User: The target is a HEPN domain-containing protein from the TACK group of archaea.

Target sequence: MDTARTTRLIEEAENLLRVALEEFEKGVKEGSDEAIRDSAEKAWRAVAKAADALLLAKGFSEENIETHRQKRLALEELAAKDPEVARQGFKDRFMAREYTLHVRCFYDGEYTLSSLREELEKARQFVEDVKKATA

Starting binder, a 69-residue minibinder: SSPEEEALFDAIIALLEAHGVDTSKYTDPESVDMDALFEVADEIEASGDKAAAKRLLRLMRELYPFKNR

Modelled complex:
Amino acid sequence: MDTARTTRLIEEAENLLRVALEEFEKGVKEGSDEAIRDSAEKAWRAVAKAADALLLAKGFSEENIETHRQKRLALEELAAKDPEVARQGFKDRFMAREYTLHVRCFYDGEYTLSSLREELEKARQFVEDVKKATA
Amino acid sequence: SSPEEEALFDAIIALLEAHGVDTSKYTDPESVDMDALFEVADEIEASGDKAAAKRLLRLMRELYPFKNR
Repeated sequence: MDTARTTRLIEEAENLLRVALEEFEKGVKEGSDEAIRDSAEKAWRAVAKAADALLLAKGFSEENIETHRQKRLALEELAAKDPEVARQGFKDRFMAREYTLHVRCFYDGEYTLSSLREELEKARQFVEDVKKATA
Repeated sequence: SSPEEEALFDAIIALLEAHGVDTSKYTDPESVDMDALFEVADEIEASGDKAAAKRLLRLMRELYPFKNR
């Protein structure tokens, strides 16, 4: 698989997460529900791009991991055959961030500031851990 | 589909067309590919029109309950 592609995806994920954290803090200072919810979606998209990098590095085809459903199934398949991926919990961490950031926060507006801060940190850690696993 | 759902669909289509996005495959609210629209919102934001990007995200949030009933 193209190492340059994997590196670019991780860099994009890191940039998205950086922007998401900045947008979150601005939203908190301004009391903007919209900015806070938008920040959660950007953080979710960072997680999704990192998952793409992991999957591509492990031999999955980009055309077969285009949807969130495809990525979930691919991560499940990967965890079943790669003990380190299973140990790192990438499948469960991906699914949790999809639900908490993408569904609950962005779409449903369901969050507390303290819980969302924790979720954003979990997204940051996911991206960092994937970066290490694909280095 | 309800009048509210149709109005949200129409607003999304108008926004996409104003930014040169091909909407030919979106013929009704059910045909809208919500996941694909996040990439469009990123492109609109990168082009400098942050207000339109945020409006697209708002419309998507409002349409979501209709697609998950």

What is the site like?

Expert: It is a helical surface, met by the binder's second and third helices. The target offers charged residues such as E34, D38, E41, K42 and R45, aliphatic L16 and V19, and the rings of H68, H102, F106 and Y107. All structures and binding outcomes here are computed, not measured.

User: The first trial is F to S at position 38, where the phenylalanine rests against target E41, R45, H102, F106 and Y107. What is the net effect on binding?

Expert: A predicted gain. Serine hydrogen-bonds to target E41 and still touches R45. A small polar group probably suits these charged neighbors better than a bulky ring. This becomes the working design.

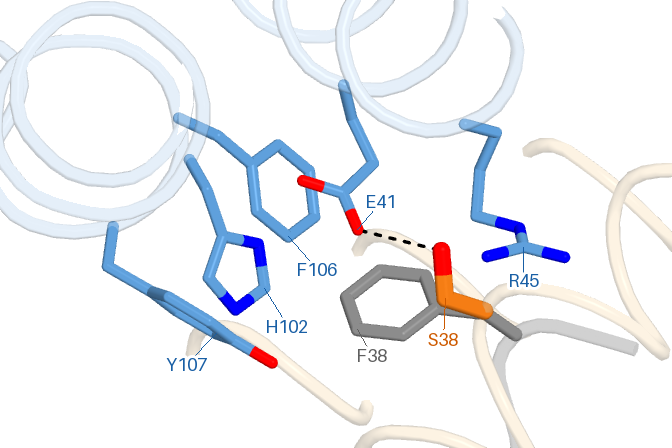
F to S at position 38 near target E41, R45, H102, F106 and Y107, with the old side chain gray, the new one orange and target residues blue. In every panel, a dashed line is a polar contact in that particular model; the text counts only contacts that most of the models share.

User: Binder L57 lies against target D38 and F106. Does L to K at position 57 strengthen binding?

Expert: No, predicted binding weakens. Lysine keeps those contacts but brings its charge near target K42, and repulsion is a likely cost. Leucine stays.

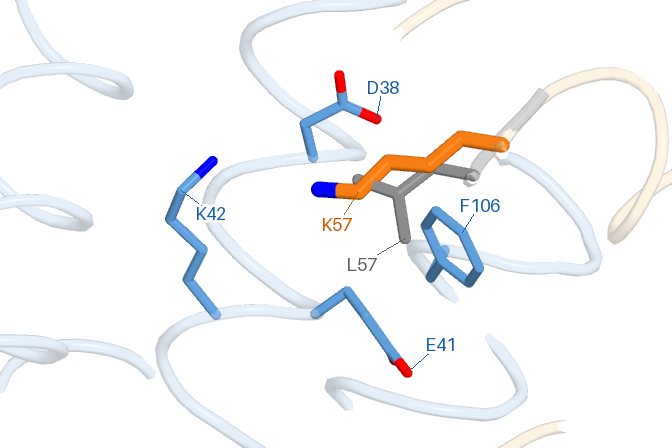
L to K at position 57, with target D38, E41, K42 and F106.

User: Is L to I at position 57, against the same target residues, likely to gain or lose affinity?

Expert: It is predicted to lose a great deal. No reliable bound arrangement emerges, so contacts cannot explain it. Branching next to the backbone may suit this helical position poorly.

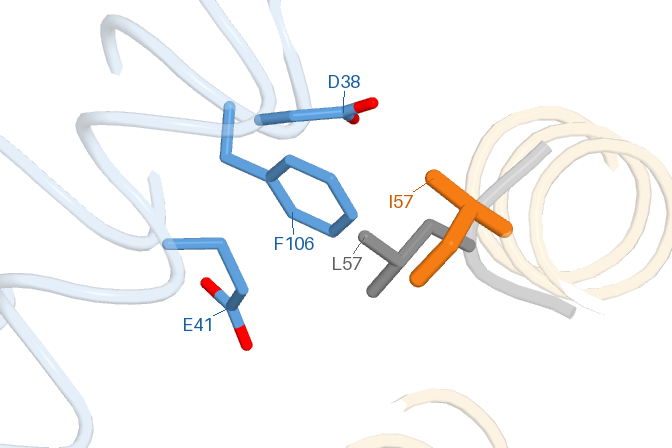
L to I at position 57, with target D38, E41 and F106.

User: Binder M34 sits on target Y107. How does binding shift, if at all, with M to L at position 34?

Expert: It shifts upward in the prediction. Leucine only grazes Y107, while binder K54 regains a salt bridge to target E23 that disappeared in the first trial. Leucine's own contact doesn't explain the gain, though it may seat the helix better. The mutation joins the working design.

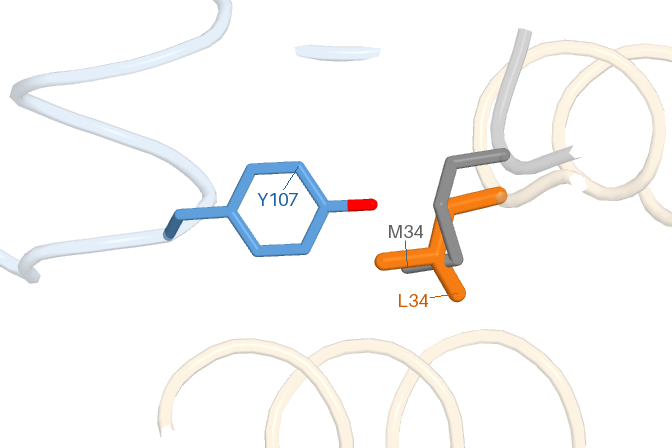
M to L at position 34, with target Y107.

User: Binder K54 now forms salt bridges with target E23 and D38. What does K to R at position 54 do overall?

Expert: No net effect is predicted. Arginine gives up those bridges and leans on target E34, which suggests they are dispensable. Lysine is kept.

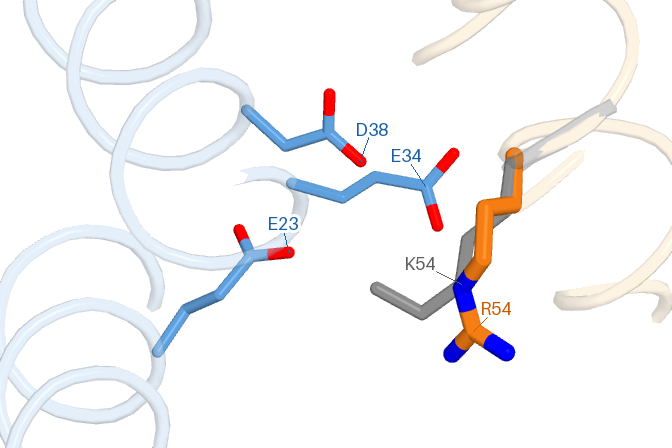
K to R at position 54, with target E23, E34 and D38.

User: Binder E45 has a salt bridge to target K42. Does E to M at position 45 tighten binding?

Expert: No, modelled binding gets weaker. Methionine hardly reaches K42, and binder K54 loses its bridge to target D38. The target's lysine probably needs an acidic partner here, so glutamate remains.

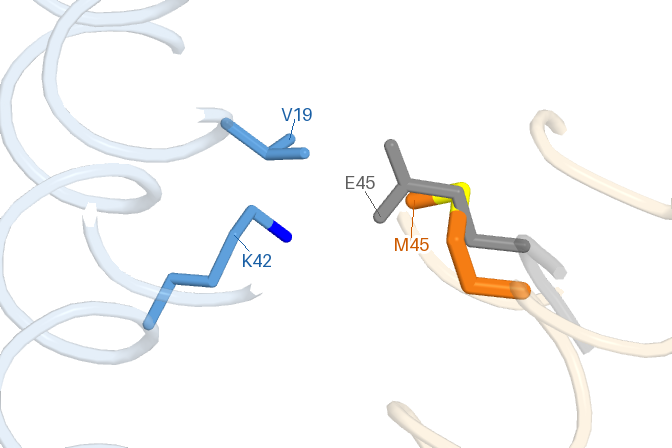
E to M at position 45, with target V19 and K42.

User: Binder Y64 rests on target Y107. Would Y to F at position 64 gain or lose affinity?

Expert: It is expected to lose affinity. The ring still meets Y107, but binder M60 comes away from target F106. Only a hydroxyl is removed, so a polar tip may matter, although the contacts show no partner for it.

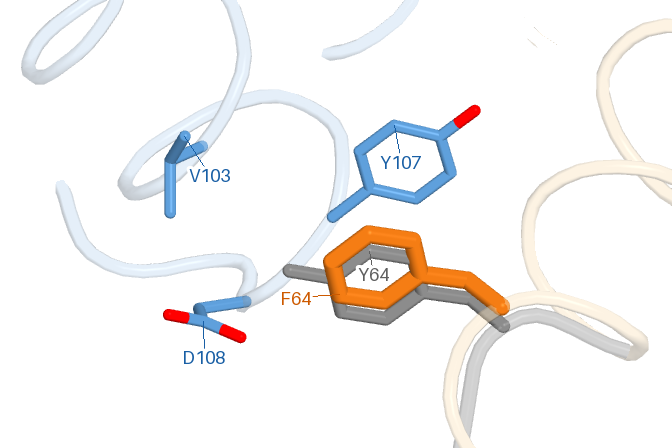
Y to F at position 64, with target V103, Y107 and D108.

User: Binder L34 just brushes target Y107. Which way does binding move with L to W at position 34?

Expert: Sharply downward, by prediction. Tryptophan finds no stable contact with the target. Binder D35 trades its hydrogen bond with target H102 for contacts with T67 and the H68 backbone, and binder M60 leaves target F106. The large ring seems to unsettle its neighbors.

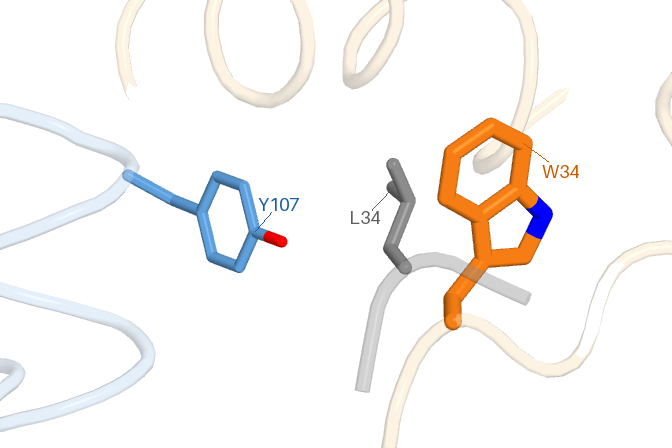
L to W at position 34, with target Y107.

User: Binder S38 hydrogen-bonds to target E41. What is the net result of S to Y at position 38?

Expert: A large predicted loss, with no dependable binding geometry to inspect. Given the earlier gain from removing phenylalanine, a ring is plausibly too bulky here.

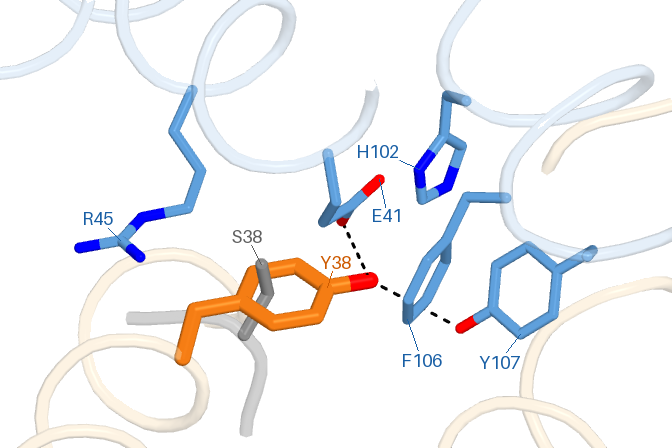
S to Y at position 38, with target E41, R45, H102, F106 and Y107.

User: Does S to Q at position 38, replacing that same partner of target E41, strengthen binding?

Expert: No, computed binding is much weaker. Glutamine hydrogen-bonds to target E41 and H102 and presses against E41 and R45, yet binder M60 loses target F106. Polarity alone appears insufficient: the longer side chain may prop the surfaces apart. Serine stays.

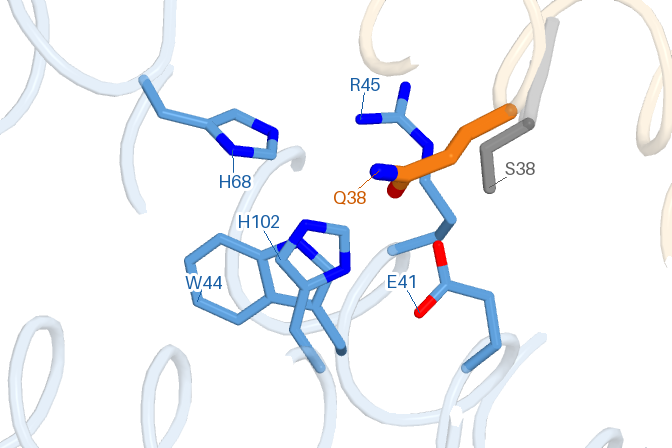
S to Q at position 38, with target E41, W44, R45, H68 and H102.

User: Binder D42 makes salt bridges with target K42 and R45. Is affinity likely to rise or fall with D to W at position 42?

Expert: It is predicted to rise. Tryptophan lies across target L16, V19 and K42. Covering this hydrophobic patch apparently outweighs losing the aspartate's bridges, along with those from binder K54 to target E23 and D38. The working design takes this mutation.

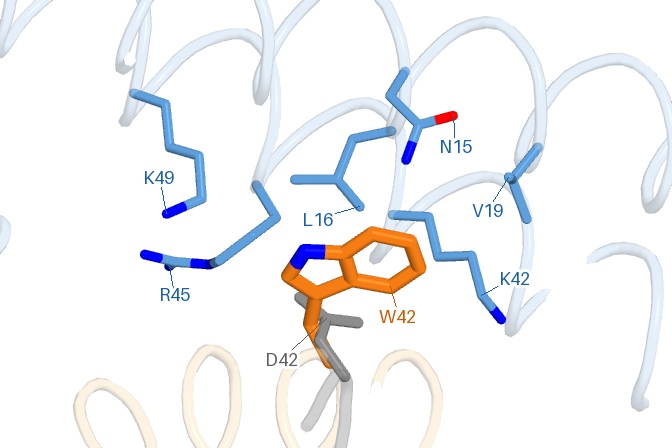
D to W at position 42, with target N15, L16, V19, K42, R45 and K49.

User: Binder L57 still contacts target D38 and F106. How does binding respond to L to P at position 57?

Expert: The prediction shifts downward. Proline keeps F106 but loses D38, and the return of binder K54's bridges to target E23 and D38 doesn't compensate. Proline tends to distort helices, and leucine's shape probably fits best.

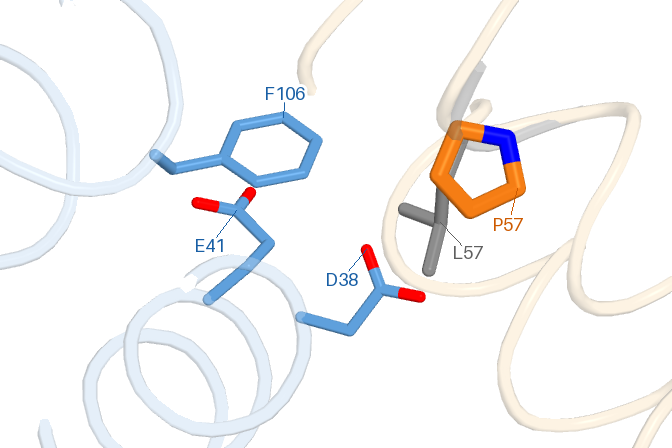
L to P at position 57, with target D38, E41 and F106.

User: What is the net effect of L to A at position 34, where leucine lightly touches target Y107?

Expert: A predicted loss. Alanine also grazes Y107, but binder D35 swaps target H102 for R45 and the H68 backbone, and binder M60 slips off target F106. Tryptophan caused a similar disturbance, so a medium-sized side chain may best hold this region in place.

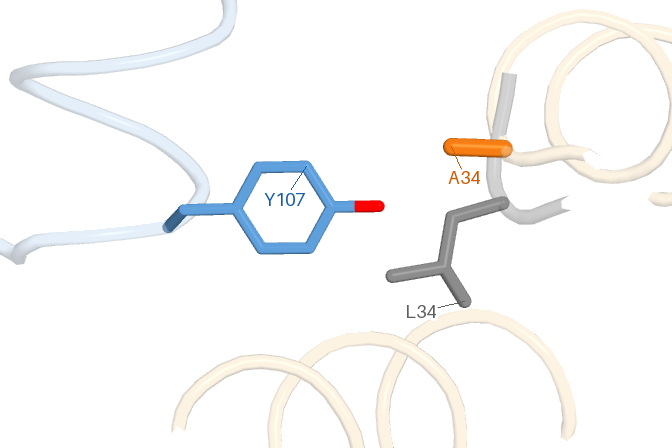
L to A at position 34, with target Y107.

User: Binder W42 covers target L16, V19 and K42. Does W to Q at position 42 improve binding?

Expert: No, binding is expected to weaken. Glutamine touches target L16 and R45 but leaves V19 and K42, supporting the idea that this patch favors a broad hydrophobic surface. Tryptophan stays.

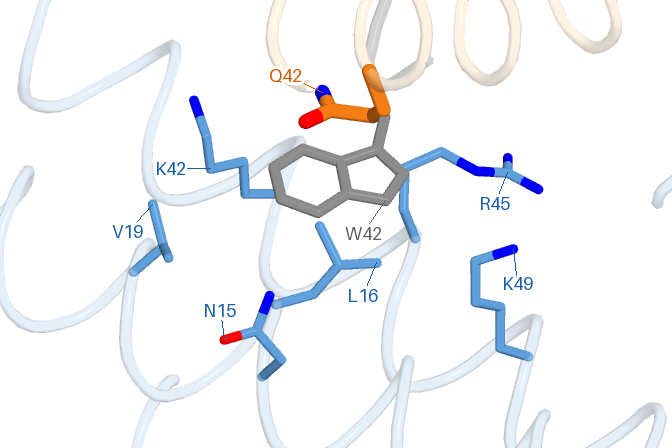
W to Q at position 42, with target N15, L16, V19, K42, R45 and K49.

User: Binder E39 forms salt bridges with target R45 and K49. Is E to M at position 39 likely to gain or lose affinity?

Expert: Likely to lose it, according to the prediction. Methionine rests on K49 but cannot pair with its charge or that of R45, which probably explains the drop. Binder K54 recovers its bridges to target E23 and D38, again without rescuing the design.

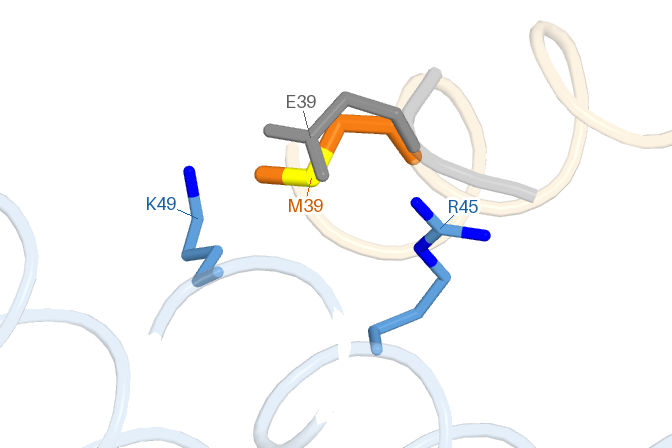
E to M at position 39, with target R45 and K49.

User: Binder D35 hydrogen-bonds to target H68 and H102 and nestles against H68. How does binding shift with D to Q at position 35?

Expert: Far downward in the modelling. Glutamine keeps H68, touches target T67 and bonds to the backbone of target E66 and H68, but loses H102. Binder E45 also nears the like-charged target E23. The short, charged aspartate probably fits the histidines better, so it remains.

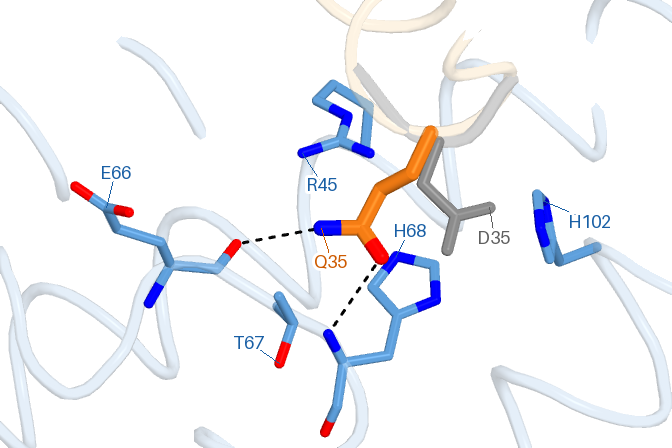
D to Q at position 35, with target R45, E66, T67, H68 and H102.

User: What is the overall effect of E to Y at position 45, where the glutamate pairs with target K42?

Expert: A large loss is predicted. Tyrosine lies on target V19 and K42, and binder F66 picks up target V103 and the charged D108. However, binder D35, W42 and M60 lose target H102, K42 and F106, respectively. As with methionine, the salt bridge is gone, and the ring may also crowd the binder's tryptophan.

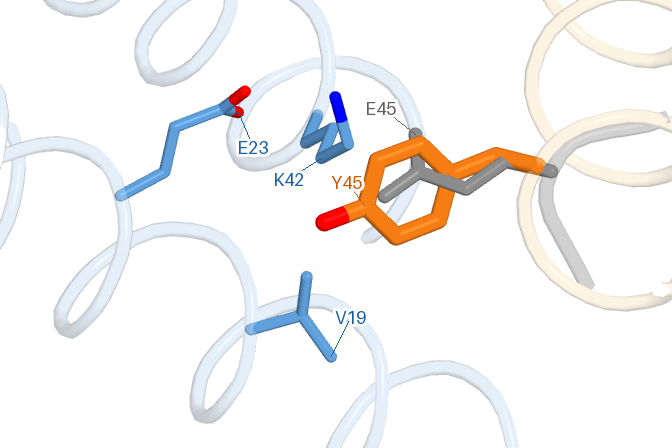
E to Y at position 45, with target V19, E23 and K42.

User: Binder Y64 still sits against target Y107. Does Y to Q at position 64 strengthen binding?

Expert: No, predicted binding stays about the same. Glutamine keeps the Y107 contact, while binder D35 loses target H102 and gains a backbone hydrogen bond to target R45. Since phenylalanine fared worse, a polar end may matter more here than a ring. Tyrosine is kept.

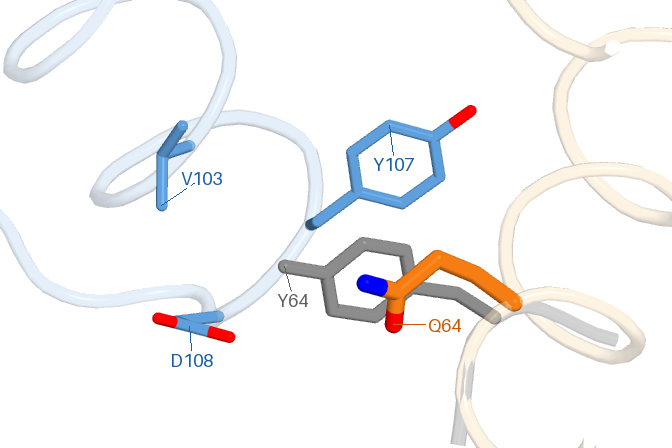
Y to Q at position 64, with target V103, Y107 and D108.

User: Which design comes out best overall?

Expert: The one combining M to L at position 34, F to S at position 38 and D to W at position 42. It is predicted to bind far better than the start, with a confidently modelled interface.

Final sequence: SSPEEEALFDAIIALLEAHGVDTSKYTDPESVDLDALSEVAWEIEASGDKAAAKRLLRLMRELYPFKNR

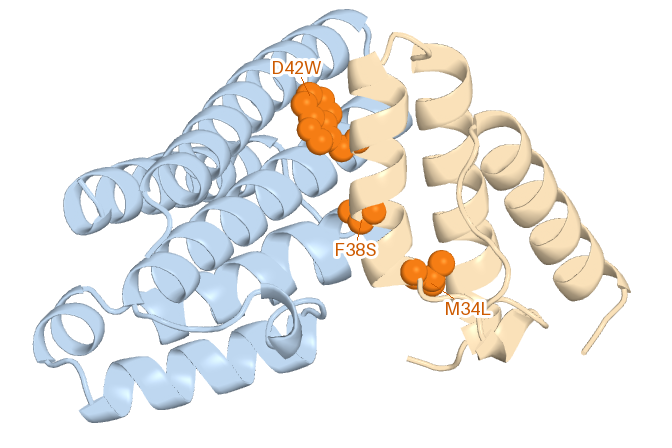
The whole final complex, with the target pale blue, the binder pale orange and side chains that differ from the start as orange spheres.

User: What does this target want from a binder?

Expert: On the binder's second helix, the predictions favor leucine at 34, aspartate at 35 for target H68 and H102, a small serine at 38 for target E41, and tryptophan at 42 over target L16 and V19. They also favor glutamates at 39, facing target R45 and K49, and at 45, facing target K42.

On the third helix, they favor leucine at 57 against target F106 and a polar-tipped residue at 64 against target Y107. Binder M60 also rests on target F106, and every variant seen to lose that contact fares worse. Binder R58 and R61 pair with target E34, and R61 with target D38 too, though neither is varied. Binder K54's bridges seem optional.

The predictions argue against bulk at 38, very large or very small residues at 34, uncharged replacements at 35, 39 and 45, and lysine, isoleucine or proline at 57.